Edits to a minibinder against a HEPN domain-containing protein

The target is a HEPN domain-containing protein, and the binder is a 93-residue minibinder.

Target sequence: MSLTDWEKNGWLKSHKTSQQEIQNLLRIIERDLDDCQKMNVSADWRFAIAYNAALQCCTIPLFCSGYMPTRGQSIHYRVIQSLVFTLGSNFDEIVAYLNSCRVKRNISDYEAIGSISESEVKELTDVVEELHKKVKNWLKRNFPGYEL

Starting binder sequence: SLEERLSRLSRAIDRLLADPADAQEAADEIGDLLDVLEDEVPGAGEPRPSGESIVEFARRLGREARSLTASEKTEFALEAFALIDLVEEAASQ

The predicted pose of the binder on its target:
Amino acid sequence: MSLTDWEKNGWLKSHKTSQQEIQNLLRIIERDLDDCQKMNVSADWRFAIAYNAALQCCTIPLFCSGYMPTRGQSIHYRVIQSLVFTLGSNFDEIVAYLNSCRVKRNISDYEAIGSISESEVKELTDVVEELHKKVKNWLKRNFPGYEL
Amino acid sequence: SLEERLSRLSRAIDRLLADPADAQEAADEIGDLLDVLEDEVPGAGEPRPSGESIVEFARRLGREARSLTASEKTEFALEAFALIDLVEEAASQ
């Protein structure tokens, strides 16, 4: 299945991004990575901050590909899964990991406050730092000027 | 309630994706939840532009859930979440 198939199914819609939009998303990722490491708040809260940065990392290549998700409560799932189509199938393991974080974040918000460990925050933060670097390198190669 | 049923469906889809040991139980629960969905959704039998009503979509997914292979799980989850979104939209008007 392809992103074009997702659009035909109504899971994505056409989107024309801009340099300003991409730079704003990059700034949000950088702020969130700083905050989740430095804020004196619970691990659950810092995990949610790092998770938000992960979503934006997945969103940037999707927007650059000319798409955005349609409305619905499954937006996070679609944004995360789209990464294998934008950055490539060698991201399958990162995508599976981020989906597990989506589930943990949902549980933490509604059912089991205090369920996120410090090691889980560290692990997610490290993955997001790596993904952020990969997204910036991808932007430099494929959309020069959008990172600037 | 419909809200509780959709929440259970969403969590069952997540279990289907996450844990091979739970996959059959999750698939059975998904099927059971989809079987009763039509009774709770306004306009569930009405035709949609895609050609499938919500009822037809739910019945197809219920059949698929019970025979799902590992390679089909991602596409199934995309469709199942799309059904949840359609049902929520129909219920909210």

No binding measurement stands behind anything here: the structures and the outcomes alike are computed.

Asp85, in helix 4 of the binder, packs on the target's Gly72 and its side chain hydrogen-bonds to the backbone of the target's Gln73. How should the Asp85Thr variant be ranked against the starting design in binding the target?

Prediction: Below the reference. Thr85 keeps both of those modelled contacts, and the binder's Phe81 even gains packing on Gln73, so the contacts do not explain the drop. Losing the negative charge may be part of it. The starting design remains the best design so far.

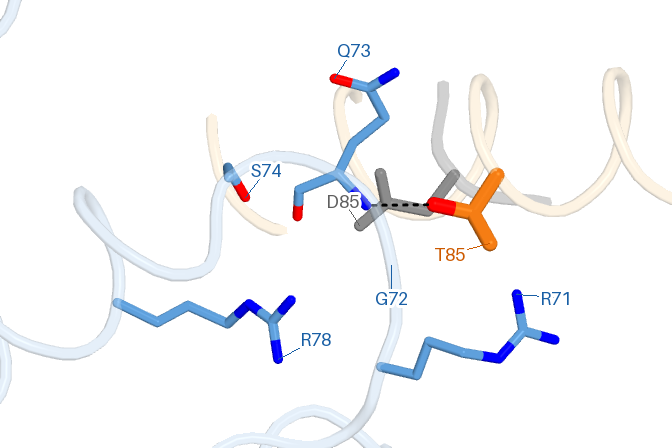
Close-up of Asp85Thr with target residues Arg71, Gly72, Gln73, Ser74 and Arg78; the old side chain is gray, the new one orange and the target's residues blue. Each close-up shows one of several predicted models, with close polar atoms joined by dashes; only those that persist from model to model count as bonds in the text.

Earlier in the same helix, the binder's Thr74 packs on the target's Gln81. Is Thr74Glu an upgrade?

Prediction: No, a large downgrade. The model no longer settles on a trustworthy placement for the binder, so no new contacts can be read. Glu is both longer and charged, and a likely reason is that this spot has no good place for it. The starting design stays in front.

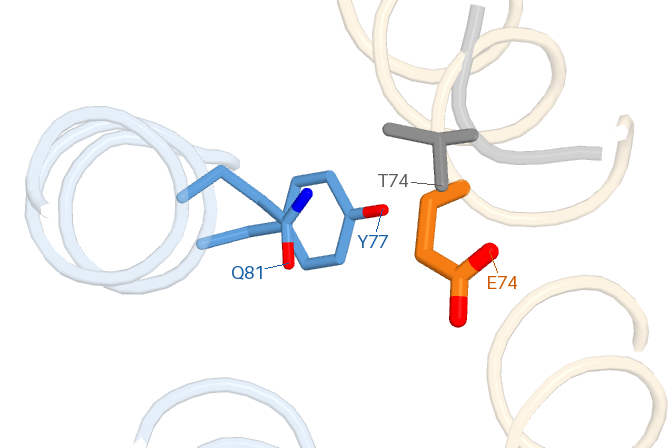
Close-up of Thr74Glu with target residues Tyr77 and Gln81.

The next variant carries two edits in helix 4, Leu78Glu and Glu88Arg. Leu78 packs on the target's Trp6, Trp11, Tyr77 and Arg78, while Glu88 hydrogen-bonds to the target's Gln73. I hope you don't mind my asking, but does this pair reduce how well the binder holds onto the target?

Prediction: Yes, the hold is greatly reduced, and the docked arrangement becomes uncertain. Putting a charge where a greasy side chain meets two tryptophans is a plausible cause, but the edits come together and neither can be blamed alone. The best design so far is unchanged.

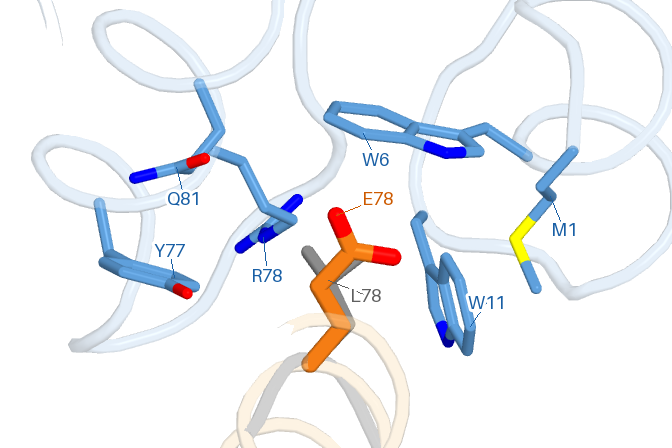
Close-up of Leu78Glu, laid onto the earlier design's pose, with target residues Met1, Trp6, Trp11, Tyr77, Arg78 and Gln81.

Now Leu78 is edited by itself, and the replacement is hydrophobic too. The old residue again starts from its packing on the target's Trp6, Trp11, Tyr77 and Arg78. How should the Leu78Phe variant be ranked against the best design so far in binding the target?

Prediction: Far below the reference. No dependable interface is modelled, so Phe78 has no contacts to report. Phe is bulkier than Leu and rigid, which suggests that the space here is limited and that being hydrophobic is not enough. The edit is not kept.

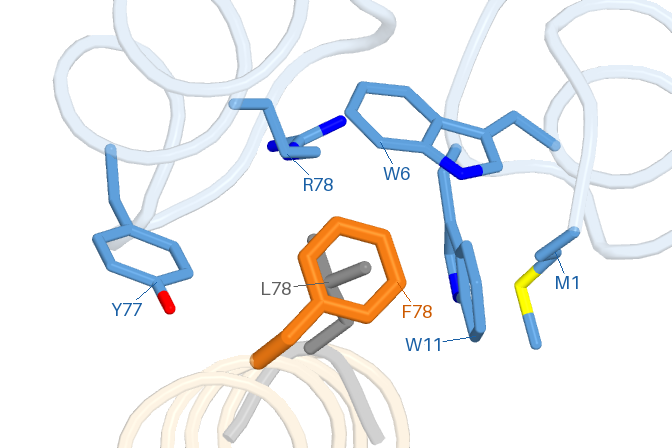
Close-up of Leu78Phe with target residues Met1, Trp6, Trp11, Tyr77 and Arg78.

Two helix 4 residues change together in the Phe81Leu and Asp85Leu variant. Phe81 packs on the target's Ser74 and Tyr77; Asp85 packs on Gly72 and hydrogen-bonds to the backbone of Gln73. Is this pair an upgrade?

Prediction: No, a large downgrade, with the binder's position left unresolved. Leu85 cannot make the side-chain hydrogen bond that Asp85 makes, and Leu81 lacks the aromatic ring. Either loss may matter, and this variant cannot separate them. The starting design still leads.

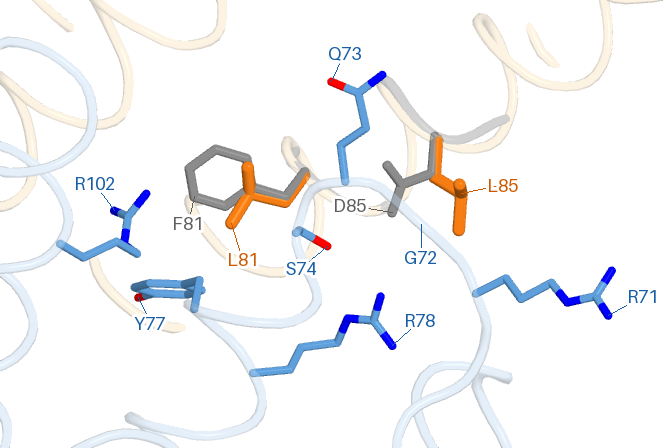
Close-up of Asp85Leu and Phe81Leu, laid onto the earlier design's pose, with target residues Arg71, Gly72, Gln73, Ser74, Tyr77, Arg78 and Arg102.

Met is close to Leu in size, but unbranched and more flexible. At position 78 it would face the same target residues, Trp6, Trp11, Tyr77 and Arg78. I hope you don't mind my asking, but does Leu78Met reduce how well the binder holds onto the target?

Prediction: Yes, the hold is reduced, though less drastically than with Phe. Met78 still packs on all four residues, so the list of contacts does not account for the loss. Its floppier chain may fill the space less well than Leu. Leu78 stays.

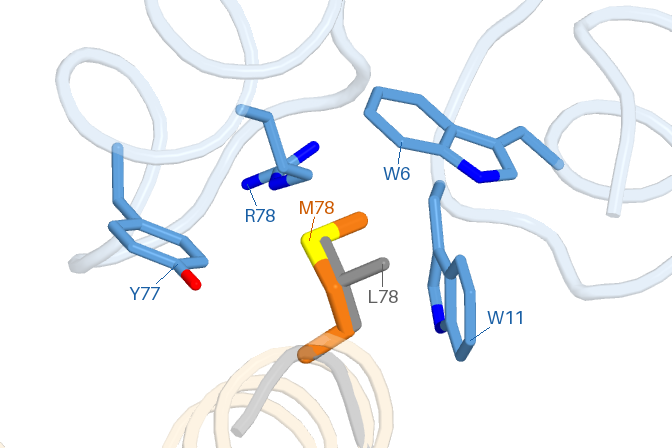
Close-up of Leu78Met with target residues Trp6, Trp11, Tyr77 and Arg78.

Asp14, in helix 1 of the binder, forms a salt bridge with the target's Arg102 and packs on Val103. Glu79, in helix 4, packs on the target's Trp11. How should the variant with Asp14Gln and Glu79Asp be ranked against the best design so far in binding the target?

Prediction: Far below the reference, with no reliable pose to inspect. Gln is neutral and cannot keep a salt bridge with Arg102, which is a reasonable suspect, but the shortened side chain at 79 may contribute as well. Neither edit is carried forward.

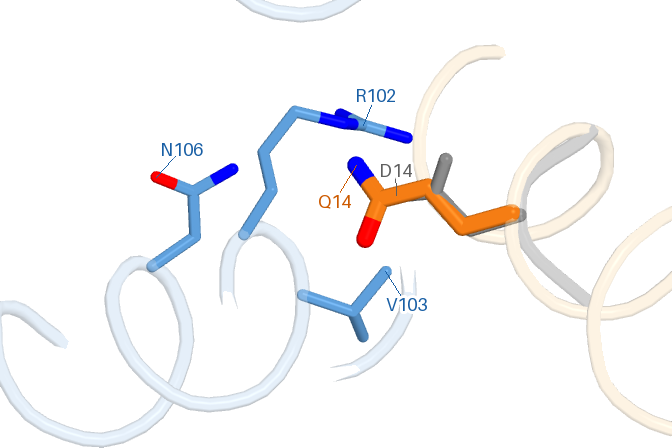
Close-up of Asp14Gln, laid onto the earlier design's pose, with target residues Arg102, Val103 and Asn106.

The same two positions change again, now as Asp14Pro and Glu79Tyr. The residues being replaced are still the partner of the target's Arg102 and Val103 and the neighbor of its Trp11. Is this pair an upgrade?

Prediction: No, a large downgrade, and again the model is unsure where the binder sits. Pro removes the charge at 14 and also tends to disrupt a helix, while Tyr79 is much bulkier than Glu in a different way; the shares cannot be divided. The starting design holds its place.

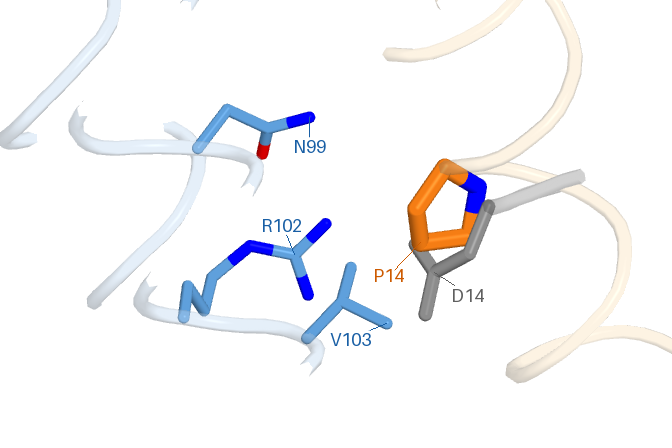
Close-up of Asp14Pro, laid onto the earlier design's pose, with target residues Asn99, Arg102 and Val103.

Glu75, in helix 4, packs on the target's Met1, and Phe81 packs on Ser74 and Tyr77. The variant combines Glu75Leu with Phe81Gly. I hope you don't mind my asking, but does it reduce how well the binder holds onto the target?

Prediction: Yes, the hold is greatly reduced, and no confident interface remains. Gly has no side chain to replace the Phe ring, and that is probably costly, although the edit at 75 cannot be cleared. The best design so far does not change.

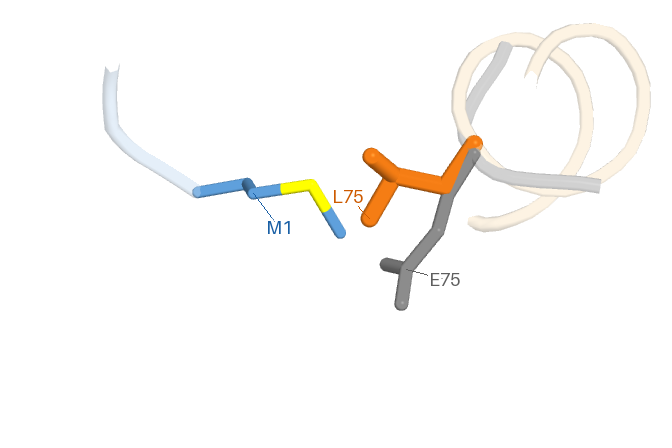
Close-up of Glu75Leu, laid onto the earlier design's pose, with target residue Met1.

Arg11, in helix 1, makes only a marginal contact with the target's Glu111. Asp85 has its packing on Gly72 and its hydrogen bond to the backbone of Gln73. How should the variant with Arg11Lys and Asp85His be ranked against the best design so far in binding the target?

Prediction: Far below the reference, with the placement of the binder in doubt. Arg to Lys keeps the positive charge, so the loss of the acid at 85 looks the likelier cause, but the pairing leaves this unproven. Both edits are dropped.

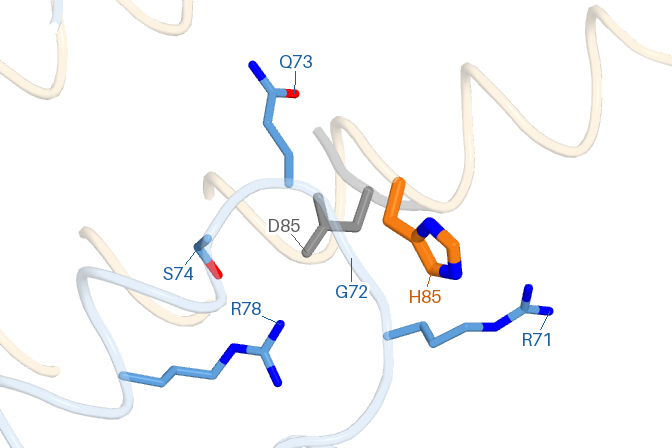
Close-up of Asp85His with target residues Arg71, Gly72, Gln73, Ser74 and Arg78.

Near the end of helix 4, the binder's Glu88 hydrogen-bonds to the target's Gln73. Is Glu88Tyr, made alone, an upgrade?

Prediction: Yes, an upgrade. Tyr88 packs on Gln73 in place of the hydrogen bond. The broad aromatic ring may simply cover more of that residue than Glu does. This variant becomes the best design so far, and the next edits build on it.

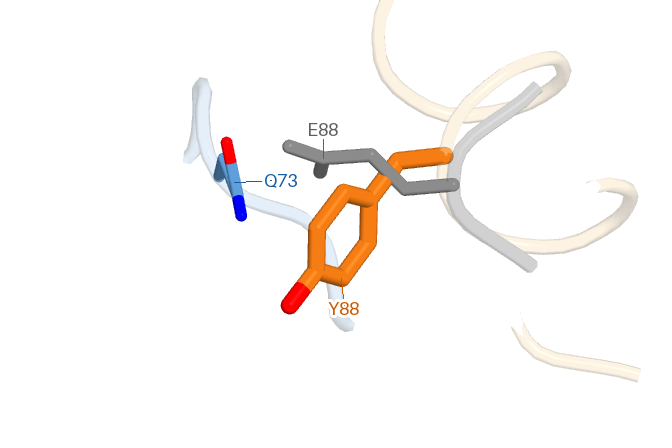
Close-up of Glu88Tyr with target residue Gln73.

Asp14Gln returns, this time with Tyr88Ser. Asp14 still bridges to the target's Arg102 and packs on Val103, and Tyr88 packs on Gln73. I hope you don't mind my asking, but does this pair reduce how well the binder holds onto the target?

Prediction: Yes, the hold is greatly reduced, and the model offers no firm pose. The lost charge at 14 and the small Ser at 88 are both credible causes that stay entangled. The design with Tyr88 remains the best so far.

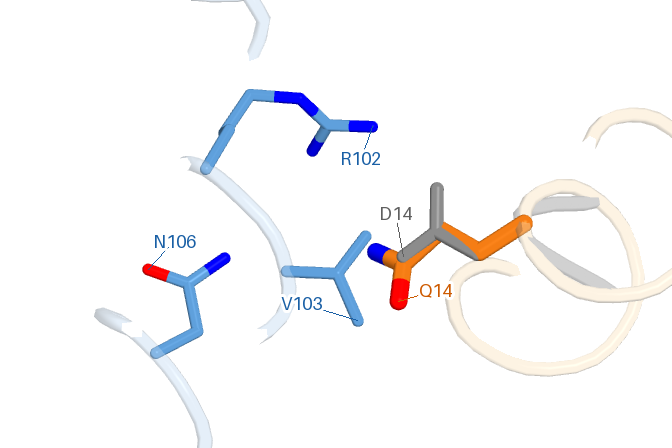
Close-up of Asp14Gln, laid onto the earlier design's pose, with target residues Arg102, Val103 and Asn106.

Thr74 now makes only slight contact with the target's Tyr77 and Gln81, and Tyr88 packs on Gln73. How should the variant with Thr74Ser and Tyr88Arg be ranked against the best design so far in binding the target?

Prediction: Above the reference. The backbone of Ser74 hydrogen-bonds to Tyr77, and Arg88 hydrogen-bonds to Gln73. Arg can reach far and offers polar groups, which may suit Gln73, though the gain belongs to the pair. Both edits are kept, giving a new best design.

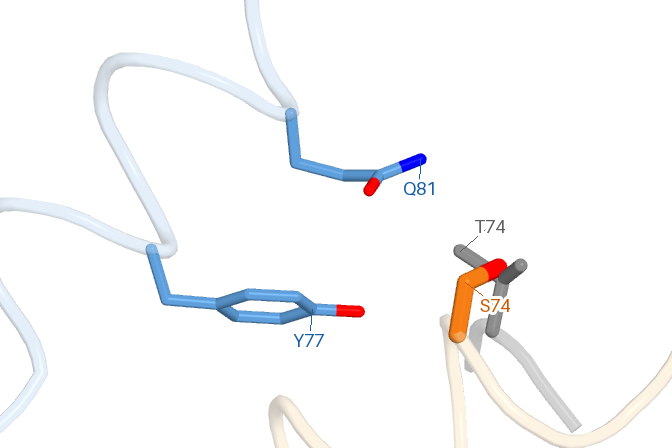
Close-up of Thr74Ser with target residues Tyr77 and Gln81.

Glu79 sits within helix 4 and packs on the target's Trp11. Is Glu79Pro an upgrade?

Prediction: No, a large downgrade. The modelled interface loses its certainty altogether. Pro tends to break or kink a helix, and this helix carries most of the binder's contacts, so the damage probably spreads beyond one residue. Glu79 is retained.

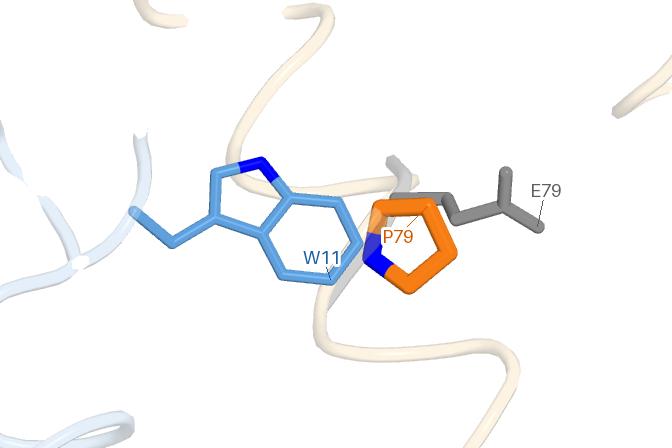
Close-up of Glu79Pro with target residue Trp11.

Leu17, in helix 1, packs on the target's Tyr77, and Ala82, in helix 4, packs on Trp11. Both become larger in the variant with Leu17Trp and Ala82Leu. I hope you don't mind my asking, but does it reduce how well the binder holds onto the target?

Prediction: Yes, the hold is reduced. Yet Trp17 and Leu82 keep their contacts, Asp14 gains a hydrogen bond to the target's Asn106, and the backbone of Leu78 gains one to Trp11. The contacts therefore do not explain the result; crowding is only a possibility. The best design so far stands.

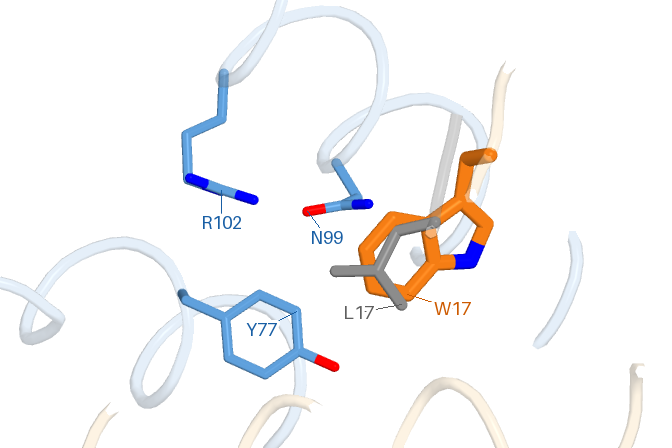
Close-up of Leu17Trp with target residues Tyr77, Asn99 and Arg102.

Leu17 can also be made smaller. Here Leu17Val, against the target's Tyr77, comes with Glu75Val, against Met1. How should this variant be ranked against the best design so far in binding the target?

Prediction: Below the reference. Val17 still packs on Tyr77 and Val75 on Met1, so the listed contacts give no clear reason. A shorter side chain at 17 may fill its space less fully, but the edit at 75 could matter too. Neither is adopted.

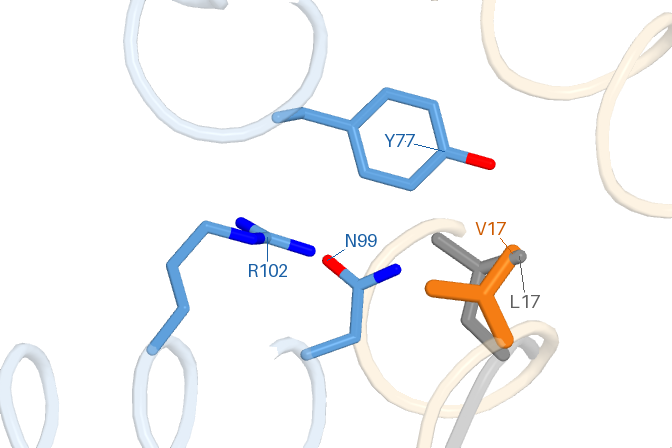
Close-up of Leu17Val with target residues Tyr77, Asn99 and Arg102.

Ala18, next along helix 1, has no lasting contact with the target. Is Ala18Ile an upgrade?

Prediction: Yes, an upgrade. Ile18 packs on the target's Asn99, Ser100 and Val103. The larger hydrophobic side chain probably reaches a surface that Ala leaves uncovered. The edit is kept, and this variant is the best design so far.

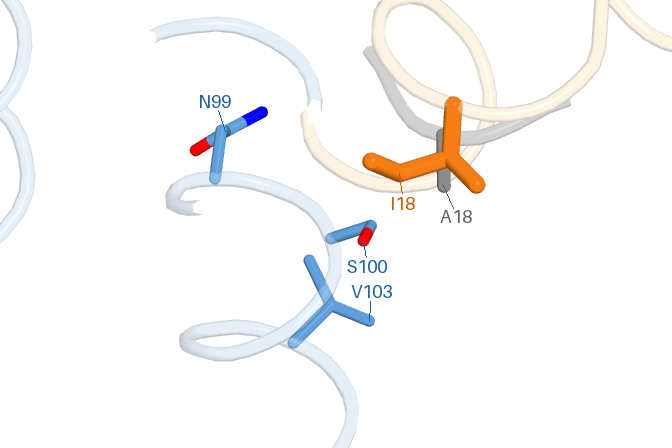
Close-up of Ala18Ile with target residues Asn99, Ser100 and Val103.

Two loop residues change in the variant with Asp22His and Arg48Leu. Asp22 has no steady contact with the target, and Arg48 only brushes Asn9. I hope you don't mind my asking, but does it reduce how well the binder holds onto the target?

Prediction: No, the hold becomes firmer. Neither His22 nor Leu48 gains a steady contact, so the contacts do not show why, and the credit cannot be split between them. Both edits are carried forward.

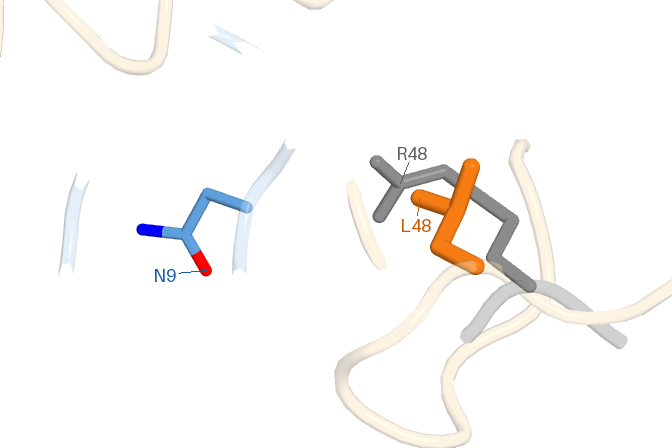
Close-up of Arg48Leu with target residue Asn9.

This last variant is the overall best, predicted to bind far better than the starting design. It differs by Ala18Ile, Asp22His, Arg48Leu, Thr74Ser and Glu88Arg.

Final binder sequence: SLEERLSRLSRAIDRLLIDPAHAQEAADEIGDLLDVLEDEVPGAGEPLPSGESIVEFARRLGREARSLTASEKSEFALEAFALIDLVREAASQ

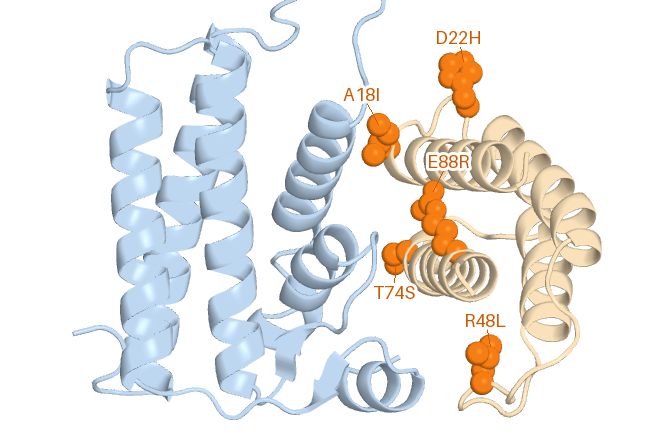
The whole final complex, with the target in pale blue, the binder in pale orange and the side chains that differ from the start as orange spheres.

What does this target want from a binder? The predictions favor a helix 4 that stays intact and lays Leu78 against the target's Trp6, Trp11, Tyr77 and Arg78. Leu is the clearest requirement: Met alone is worse and Phe alone far worse. Asp85, beside Gly72 and Gln73, is best left as an acid; Thr alone is worse, and Leu and His fail in company. Position 74 favors a small side chain over Glu, and position 88 favors Arg or Tyr over Glu for meeting Gln73, though the step to Arg came paired with Ser74.

In helix 1, Ile18 adds useful hydrophobic cover near Ser100 and Val103. Asp14, which pairs with Arg102, and Leu17, which packs on Tyr77, also look worth keeping, as do Phe81 against Ser74 and Tyr77 and Glu75 against Met1, but their replacements were only ever tried in pairs, so that advice is less certain. Glu79 should not become Pro, and its other replacements are untested alone. The loop edits at 22 and 48 help together for reasons the contacts do not reveal.

The things to avoid are a charge or extra bulk at 78, Glu at 74 and Pro within helix 4. Keeping a contact is also no guarantee: several variants hold on to theirs and are still predicted to bind less well.